# Design review: a minibinder against a Roseibium DUF3124 domain-containing protein

Target sequence, possibly one domain of the protein: MFKSLSGLFFSLAVLWTAAASAQDVTEKVLGETIYVPAYSRIFSYPNRSDLLATTLAVHNVDPDTTLTLTRVDYHGEDGKLLRSLLEAPFELAPLQSKTVLIPINDTSGGVGANFIVVWTAGKPTLGPIAEAIMTSGSGGPGPSFTSRGRVIARQQAE

Starting binder: SQEEMEAHTDHELGVLKNNVRYSIEEGDFELARLLVDLMKDIAINDEQLQAALAVEREYDAAYAAQ

Co-folded model of the target and the binder:
């Protein structure tokens, strides 16, 4: 295959990937359970770790439908519930985001923290994007990265 | 690399195992089931799948005993 045909294959691969992603993204459902890995620290050297602040962001990507967050729980690496982050069900309006901060001085989550996010809707809606954003302290260059949530259950629309 | 993916998955399976056990202890068998299923889904080698299946057996026993 010539190099110009390699460019064509790249375009075809992008279209194929986009079609698969669009099909997954455009499915409307009545609820999900989402698992979001998070990190309150990471190892940078033997016998050294860096503390991280963690921001959970949940984005309602549906332009028309309100969804209700019913559970946002923060678990530590030992599996224990550290915080229940909702006092009551929270309505997330179309295109609205909700954020929650685990501050850098909260080290309880360890290297394997996570969030459990559960939502429901009264009619079929696009599932929200949930992600954790980890940032290091202000003392110089340090890690900054994201962790994308993973849907582990769906309530299908009939 | 494959080795890096396997090492990362080993860590995630360890975290998920702890979450399954905590969920069982709290009586949240619905979440525990979902987390067991996630463990089986993310496994990328036979050793990891066997680790996930071992946790599934713990779940099954606990579910039957309730």
């Amino acid at each position: 295959m010539f190099k110009s045909l390699s460019g064509l294959f790249f375009s075809l691969a992008v279209l194929w990937t986009a079609a698969a992603s669009a099909q997954d993204v455009t499915e409307k459902v009545l609820g999900e359970t989402i698992y979001v890995p998070a990190y309150s620290r990471i190892f940078s050297y033997p016998n050294r770790s860096d503390l991280l602040a963690t921001t959970l962001a949940v984005h309602n990507v549906d332009p028309d439908t309100t969804l209700t967050l019913t559970r946002v729980d923060y678990h530590g690496e030992d599996g224990k519930l550290l915080r229940s982050l909702l006092e009551a069900p929270f309505e997330l309006a179309p295109l609205q985001s909700k954020t929650v901060l685990i501050p850098i001085n909260d080290t309880s989550g360890g290297v394997g923290a996570n969030f459990i996010v559960v939502w429901t809707a009264g009619k079929p809606t696009l599932g929200p994007i949930a992600e954790a954003i980890m940032t290091s302290g202000s003392g110089g260059p340090g890690p900054s990265f994201t962790s994308r949530g993973r849907v582990i259950a769906r309530q299908q629309a009939e | 690399s494959q080795e890096e993916m396997e090492a990362h998955t080993d860590h995630e399976l360890g975290v998920l195992k702890n979450n399954v056990r905590y969920s069982i202890e709290e009586g949240d068998f619905e979440l525990a089931r979902l987390l067991v299923d996630l463990m089986k889904d993310i496994a990328i080698n036979d050793e990891q799948l066997q680790a996930a299946l071992a946790v599934e057996r713990e779940y099954d026993a606990a579910y039957a005993a309730q």

The site combined target strands, carrying T33, Y35, H75, N114, I116, R150 and I152, with loops that included E77–L81, V111 and G112. The binder's first helix lay along those loops, its second covered the strands, and D28 in the connecting loop paired with target R71.

All structures and binding effects described here came from computational prediction, not from laboratory measurement. Each mutant was made from, and compared with, the best design so far, called the working design.

## E12Q, V15D and L38F

Against the target, E12Q, V15D and L38F made for a far worse predicted binder. Binder E12 had hydrogen-bonded to target Y39, V15 had rested on target G112, and L38 on target Y35, R150 and I152. The mutant could not be placed reliably. Burying a charge against glycine may have been costly, but no mutation was tested alone.

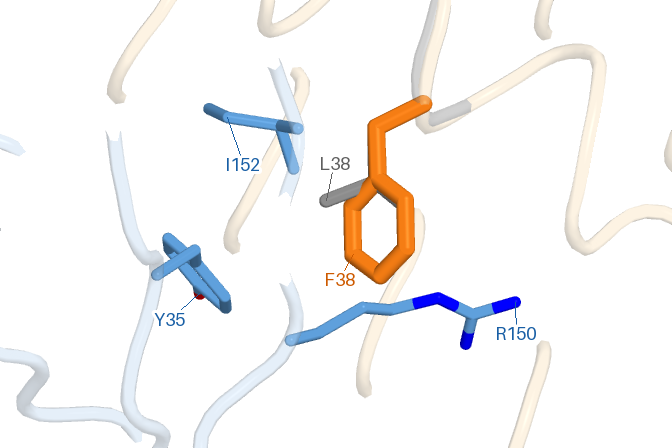
L38F overlaid on the earlier pose, with the old side chain gray, the new one orange, and target Y35, R150 and I152 blue. Each close-up shows one of several predicted models, with close polar atoms joined by dashes; the text counts only contacts that most of the models share.

## H8F, H11F and N19L

The modeled complex suggested that H8F, H11F and N19L greatly tightened binding, and all three first-helix mutations were carried forward. Binder position 19 traded a hydrogen bond to target N114 for packing on target Y35, H75 and G79. Position 11 lost its hydrogen bond to the target V111 backbone but lay against V111 and G112. Position 8 still only grazed target Y39, while binder L35 eased off target Y35. Nonpolar coverage apparently outweighed the lost hydrogen bonds.

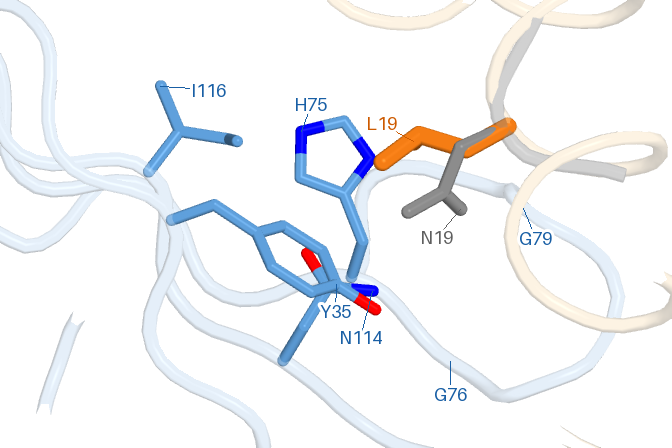
N19L among target Y35, H75, G79 and N114.

## V15A and L35F

The predicted outcome for V15A and L35F was a large loss against the working design. Binder F35 packed on target Y35, I116 and I152, where leucine had made little contact, but A15 nearly let go of target G112. Elsewhere, binder L31 lost target I116 and L38 lost target R150, although E12 gained a salt bridge to that arginine and L19 reached target N114. The ring may have displaced its neighbors as alanine weakened the loop contact.

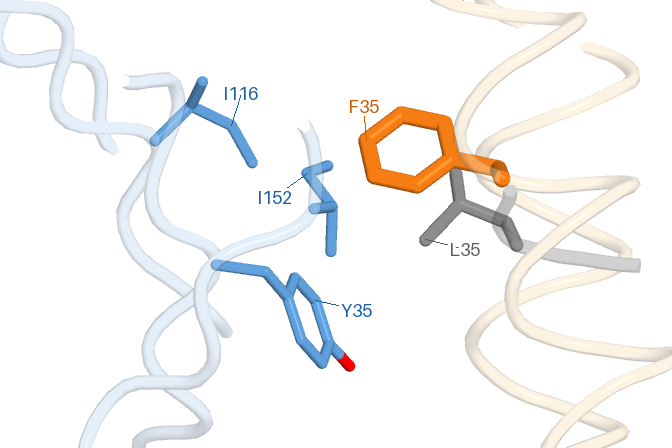
L35F beside target Y35, I116 and I152.

## L16Y and L19H

Between L16Y with L19H and the working design, the predicted advantage lay heavily with the working design. Both binder leucines had touched target Y35, and no dependable pose emerged without them. Bulkier, more polar rings probably fitted this patch poorly.

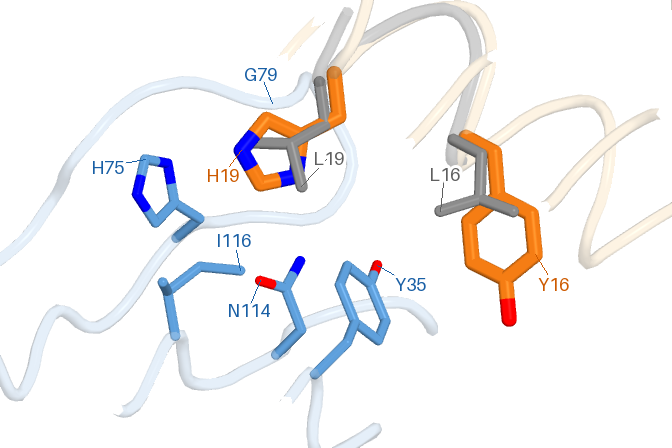
L19H and L16Y near target Y35, H75 and G79.

## Y22E and D28W

Y22E and D28W made for a much poorer binder in the prediction, with no settled placement. Binder Y22 had lain across target H75, G79, K80 and L81, and D28 had formed the salt bridge to target R71. Glutamate lacks the broad ring and tryptophan the charge, so either could have been responsible.

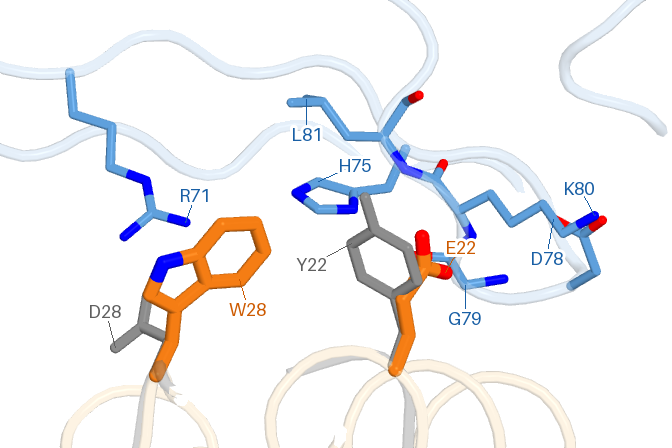
Y22E and D28W overlaid on the earlier pose, with target R71, H75, K80 and L81.

## L34Y and I42S

Modeling suggested that L34Y and I42S sharply loosened binding. In the binder's second helix, L34 had sat against target T33, I152 and A153, while I42 only brushed target R150. The new pose was uncertain; tyrosine may have been too large, and serine is less favorable in a helix.

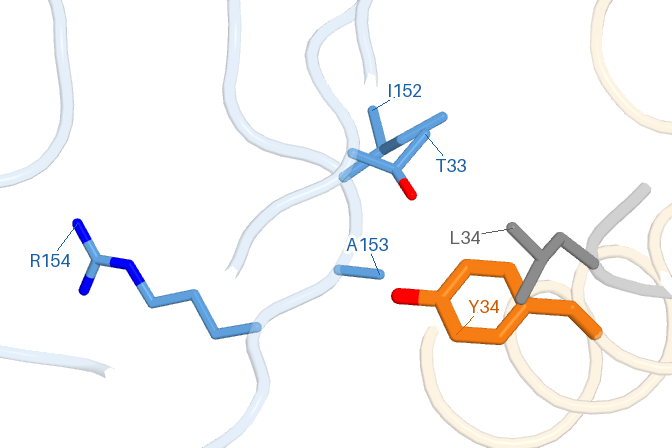
L34Y beside target T33, I152 and A153.

## L19E, L34V and L38A

The computed result for L19E, L34V and L38A was a heavy loss, leaving no trustworthy pose. The binder leucines had covered target Y35, I152 and their neighbors. Adding a charge while shortening the other side chains likely undermined that hydrophobic contact.

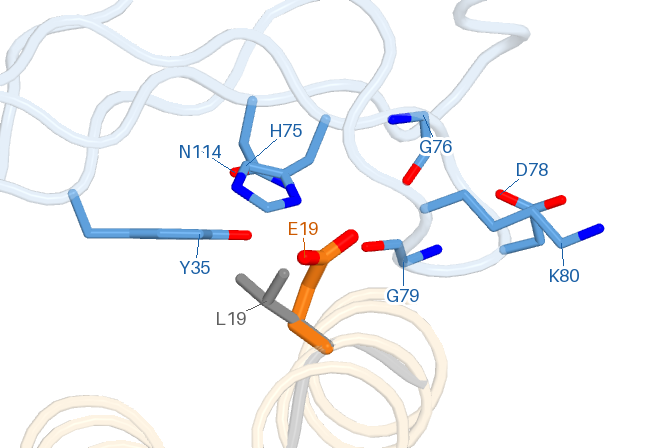
L19E overlaid on the earlier pose, with target Y35, H75 and G79.

## F8Y, Y22N and L31R

F8Y, Y22N and L31R fell far behind the working design in predicted binding, and their placement was unresolved. Binder F8 had been peripheral, but Y22 had covered the target loop around K80, and L31 had met target I116. Losing the ring or setting a charge against isoleucine could each explain the drop.

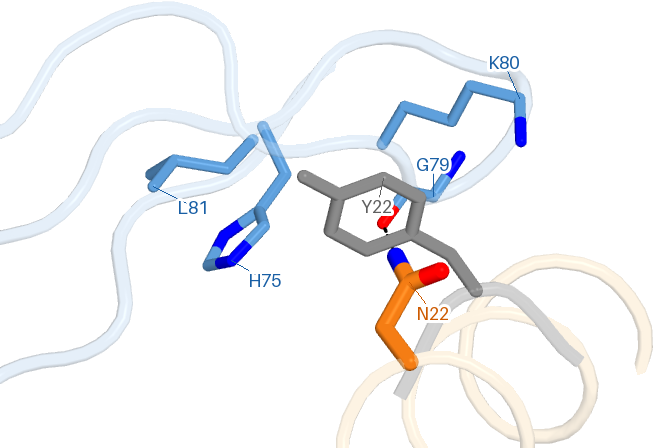
Y22N beside target H75, G79, K80 and L81.

## L31T and L34Y

L31T and L34Y produced a far weaker modeled binder that docked unreliably. The binder leucines had contacted target I116 and the T33, I152 and A153 patch, respectively. L34Y had now appeared in two large losses, consistent with crowding, though the shorter, polar threonine could also have contributed.

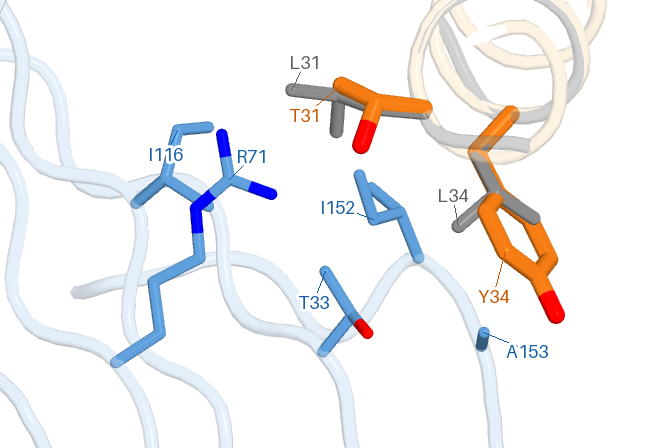
L34Y and L31T overlaid on the earlier pose, with target T33, I116 and I152.

## E12D, L16V and L31Q

The model indicated that E12D, L16V and L31Q greatly loosened binding, and gave no firm pose. Binder E12 had no consistent partner by then, so disturbing L16 on target Y35 or L31 on target I116 seemed the likelier cause. Valine has less reach than leucine, and glutamine is polar.

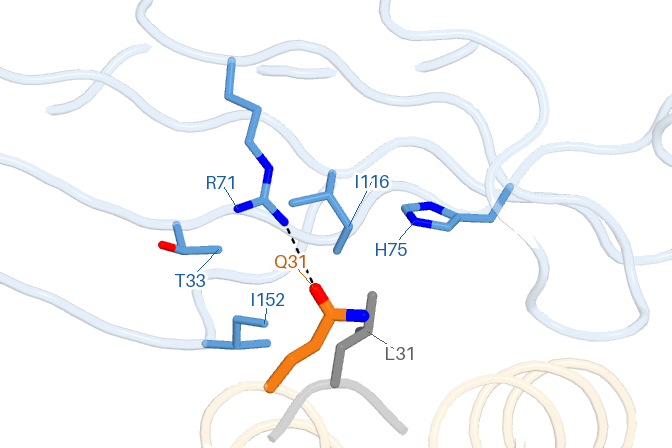
L31Q near target T33, R71 and I116.

## F11S, L31F and L34W

For F11S, L31F and L34W, the predicted outcome was a severe loss. Serine removed the binder ring that had covered target V111 and G112, while aromatics replaced the leucines facing target I116 and I152. Without a credible pose, crowding over the strands remained only a plausible explanation.

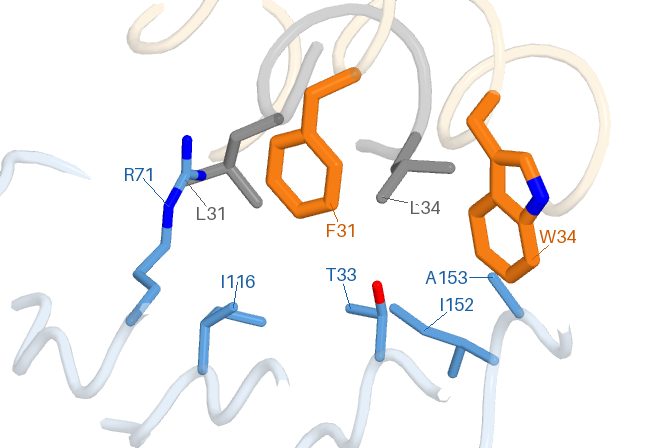
L34W and L31F beside target T33, I116, I152 and A153.

## F11Y and N18Y

Comparing F11Y and N18Y with the working design gave the latter a wide predicted advantage. Binder N18 had hydrogen-bonded to the target E77 backbone and touched target D78, a geometry tyrosine was unlikely to preserve. The added hydroxyl at binder position 11 might also have suited target V111 poorly, but the pose was too uncertain to tell.

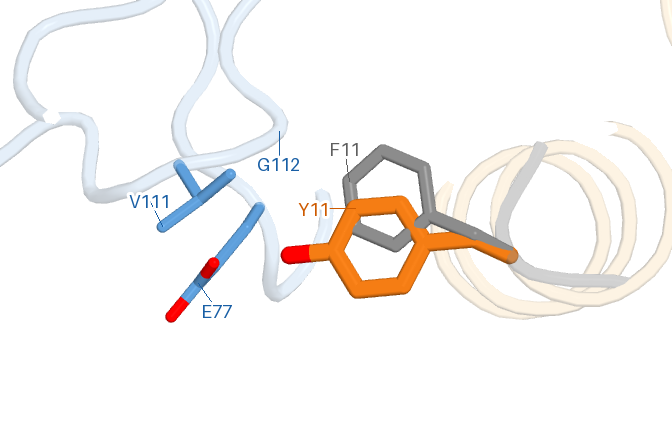
F11Y overlaid on the earlier pose, with target E77, V111 and G112.

## L34A and L38F

Against the target, L34A and L38F made for a better predicted binder, and both entered the working design. Binder A34 kept target I152 but gave up T33 and A153, while F38 retained leucine's partners, target Y35, R150 and I152. Binder L19 also gained target I116, and L35 gained target I152. Shrinking one side chain may have let the helices settle around the larger ring. L38F had earlier been part of a large loss, so context evidently mattered.

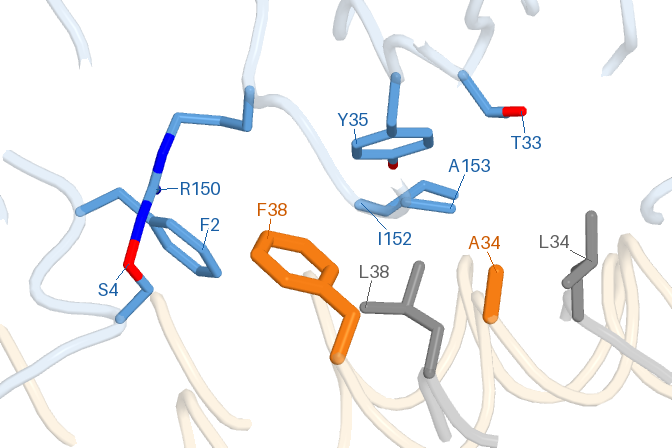
L38F and L34A with target T33, Y35, R150 and I152.

## F8A, F11H and D41E

The modeled complex suggested that F8A, F11H and D41E left binding about the same, so they were not kept. Binder A8 lost a marginal touch on target Y39, H11 held target V111 but not G112, and neither acid at position 41 had a steady partner. The phenylalanines thus looked dispensable, pointing indirectly to N19L as the main source of the earlier large gain.

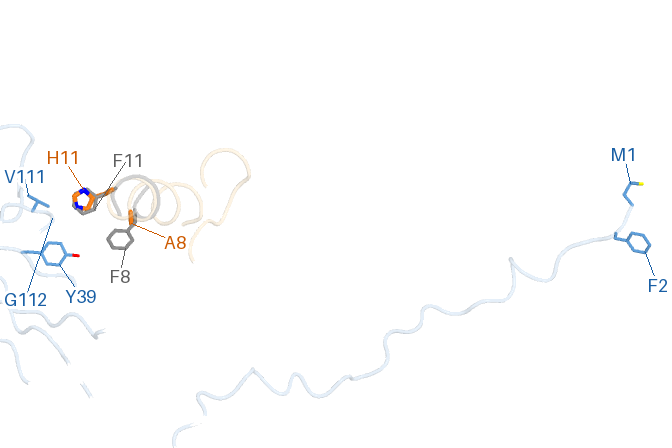
F11H and F8A near target Y39, V111 and G112.

## L19M, F38N and D41F

The computed outcome for L19M, F38N and D41F was a large loss. Binder M19 kept target H75, G79 and I116 and added N114, but left Y35. Binder N38 held only target I152, and F41 found no lasting contact. Positions 19 and 38 had both withdrawn from target Y35, suggesting that covering this ring mattered.

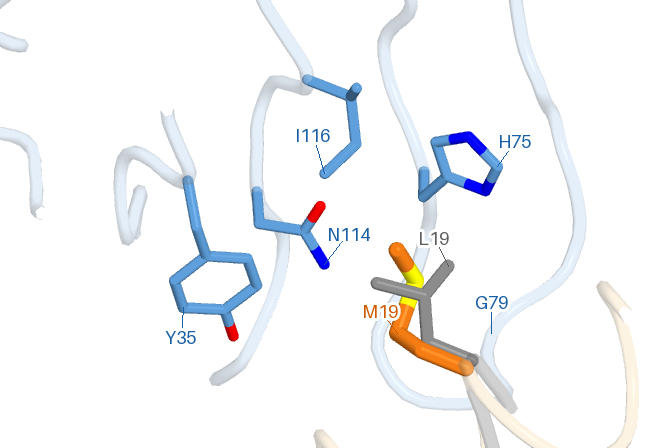
L19M among target Y35, H75, N114 and I116.

## L16W, L31F and F38Y

L16W, L31F and F38Y trailed the working design by a wide predicted margin, with no reliable pose. Each enlarged a binder side chain already touching target Y35 or I116, so the interface may have been overfilled.

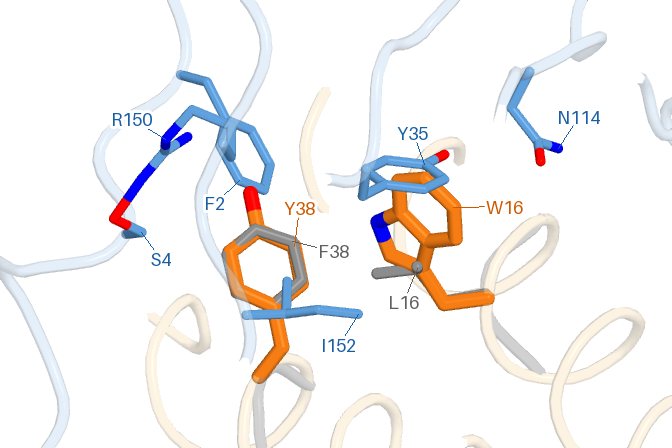
F38Y and L16W overlaid on the earlier pose, with target Y35, R150 and I152.

## L16V, L35V and F38Q

L16V, L35V and F38Q gave a much worse predicted binder of uncertain orientation. The original binder residues had together covered target Y35, R150 and I152. Valines are shorter and less suited to helices, and glutamine lacks an aromatic face, so packing probably suffered.

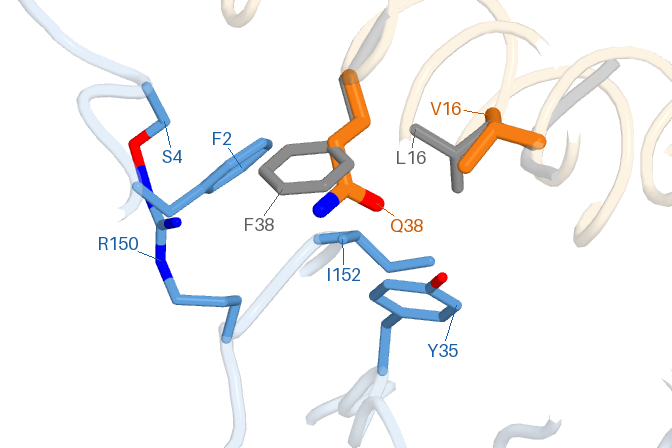
F38Q and L16V overlaid on the earlier pose, with target Y35, R150 and I152.

## E12D, L19F and L31N

Modeling suggested that E12D, L19F and L31N weakened binding greatly, leaving the pose undetermined. Binder E12 had only skimmed target Y35 and P37. Phenylalanine may have been too bulky for leucine's place among target Y35, H75, G79 and I116, and asparagine too polar to cover that isoleucine.

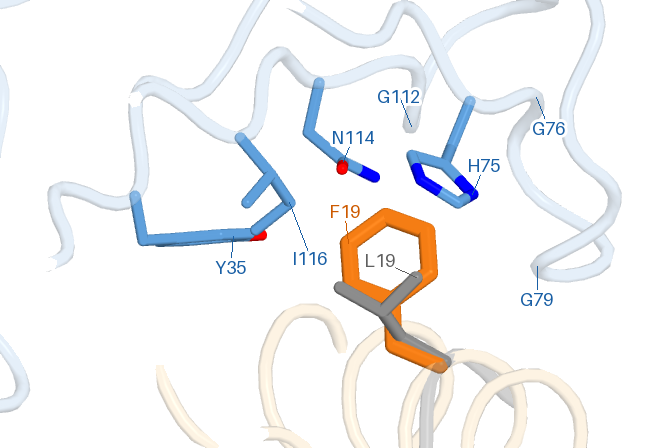
L19F overlaid on the earlier pose, with target Y35, H75, G79 and I116.

## I42L and L49N

The predicted outcome for I42L and L49N was a wash, and the working design stood. Neither binder position had been in steady contact. Afterward L42 just grazed target R150 and N49, in the third helix, still had no partner, consistent with the lack of effect.

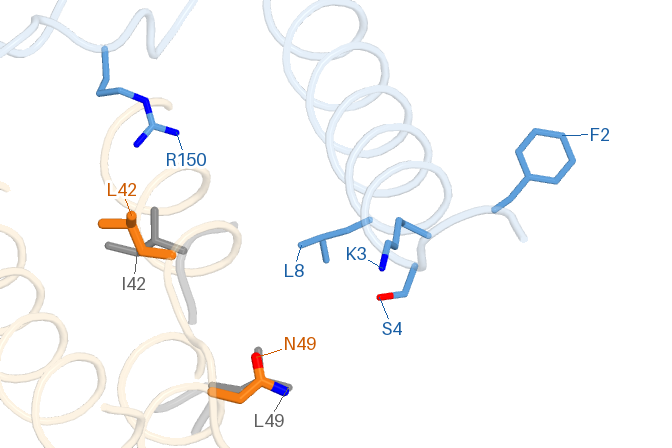
I42L and L49N with target F2, K3, S4 and R150.

## The final design and what the target favors

The best design carried H8F, H11F, N19L, L34A and L38F. It was predicted to bind far better than the start, with a confidently modeled interface.

Final binder: SQEEMEAFTDFELGVLKNLVRYSIEEGDFELARALVDFMKDIAINDEQLQAALAVEREYDAAYAAQ

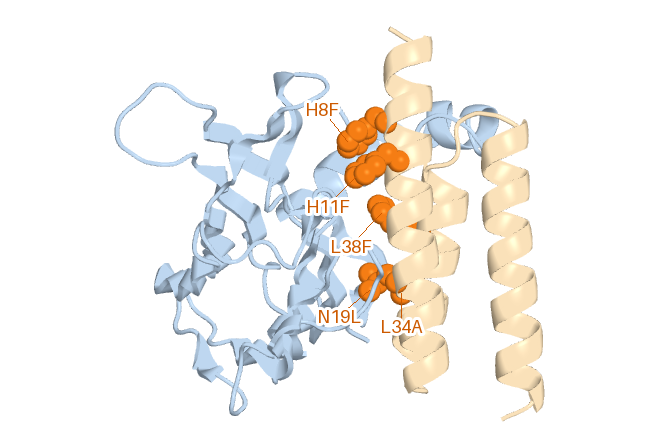
The final complex, with the target pale blue, the binder pale orange, and side chains that differ from the start as orange spheres.

The predictions favored closely fitted nonpolar cover over target Y35, I116 and I152, supplied by binder leucines at 16, 19, 31 and 35, and by phenylalanine at 38 paired with alanine at 34. Around that core, the favored designs kept binder V15 against target G112, Y22 across target H75 and G79–L81, N18 hydrogen-bonded to the target E77 backbone, and D28 paired with target R71. Binder positions 8, 41, 42 and 49 tolerated some change, and 11 accepted histidine or phenylalanine.

The predictions disfavored mutants with polar or charged residues at binder positions 15, 19, 31 or 38, aromatics at 16, 19, 31, 34 or 35, or no ring at 22. Because mutations always came in groups, these preferences remained inferences from combinations.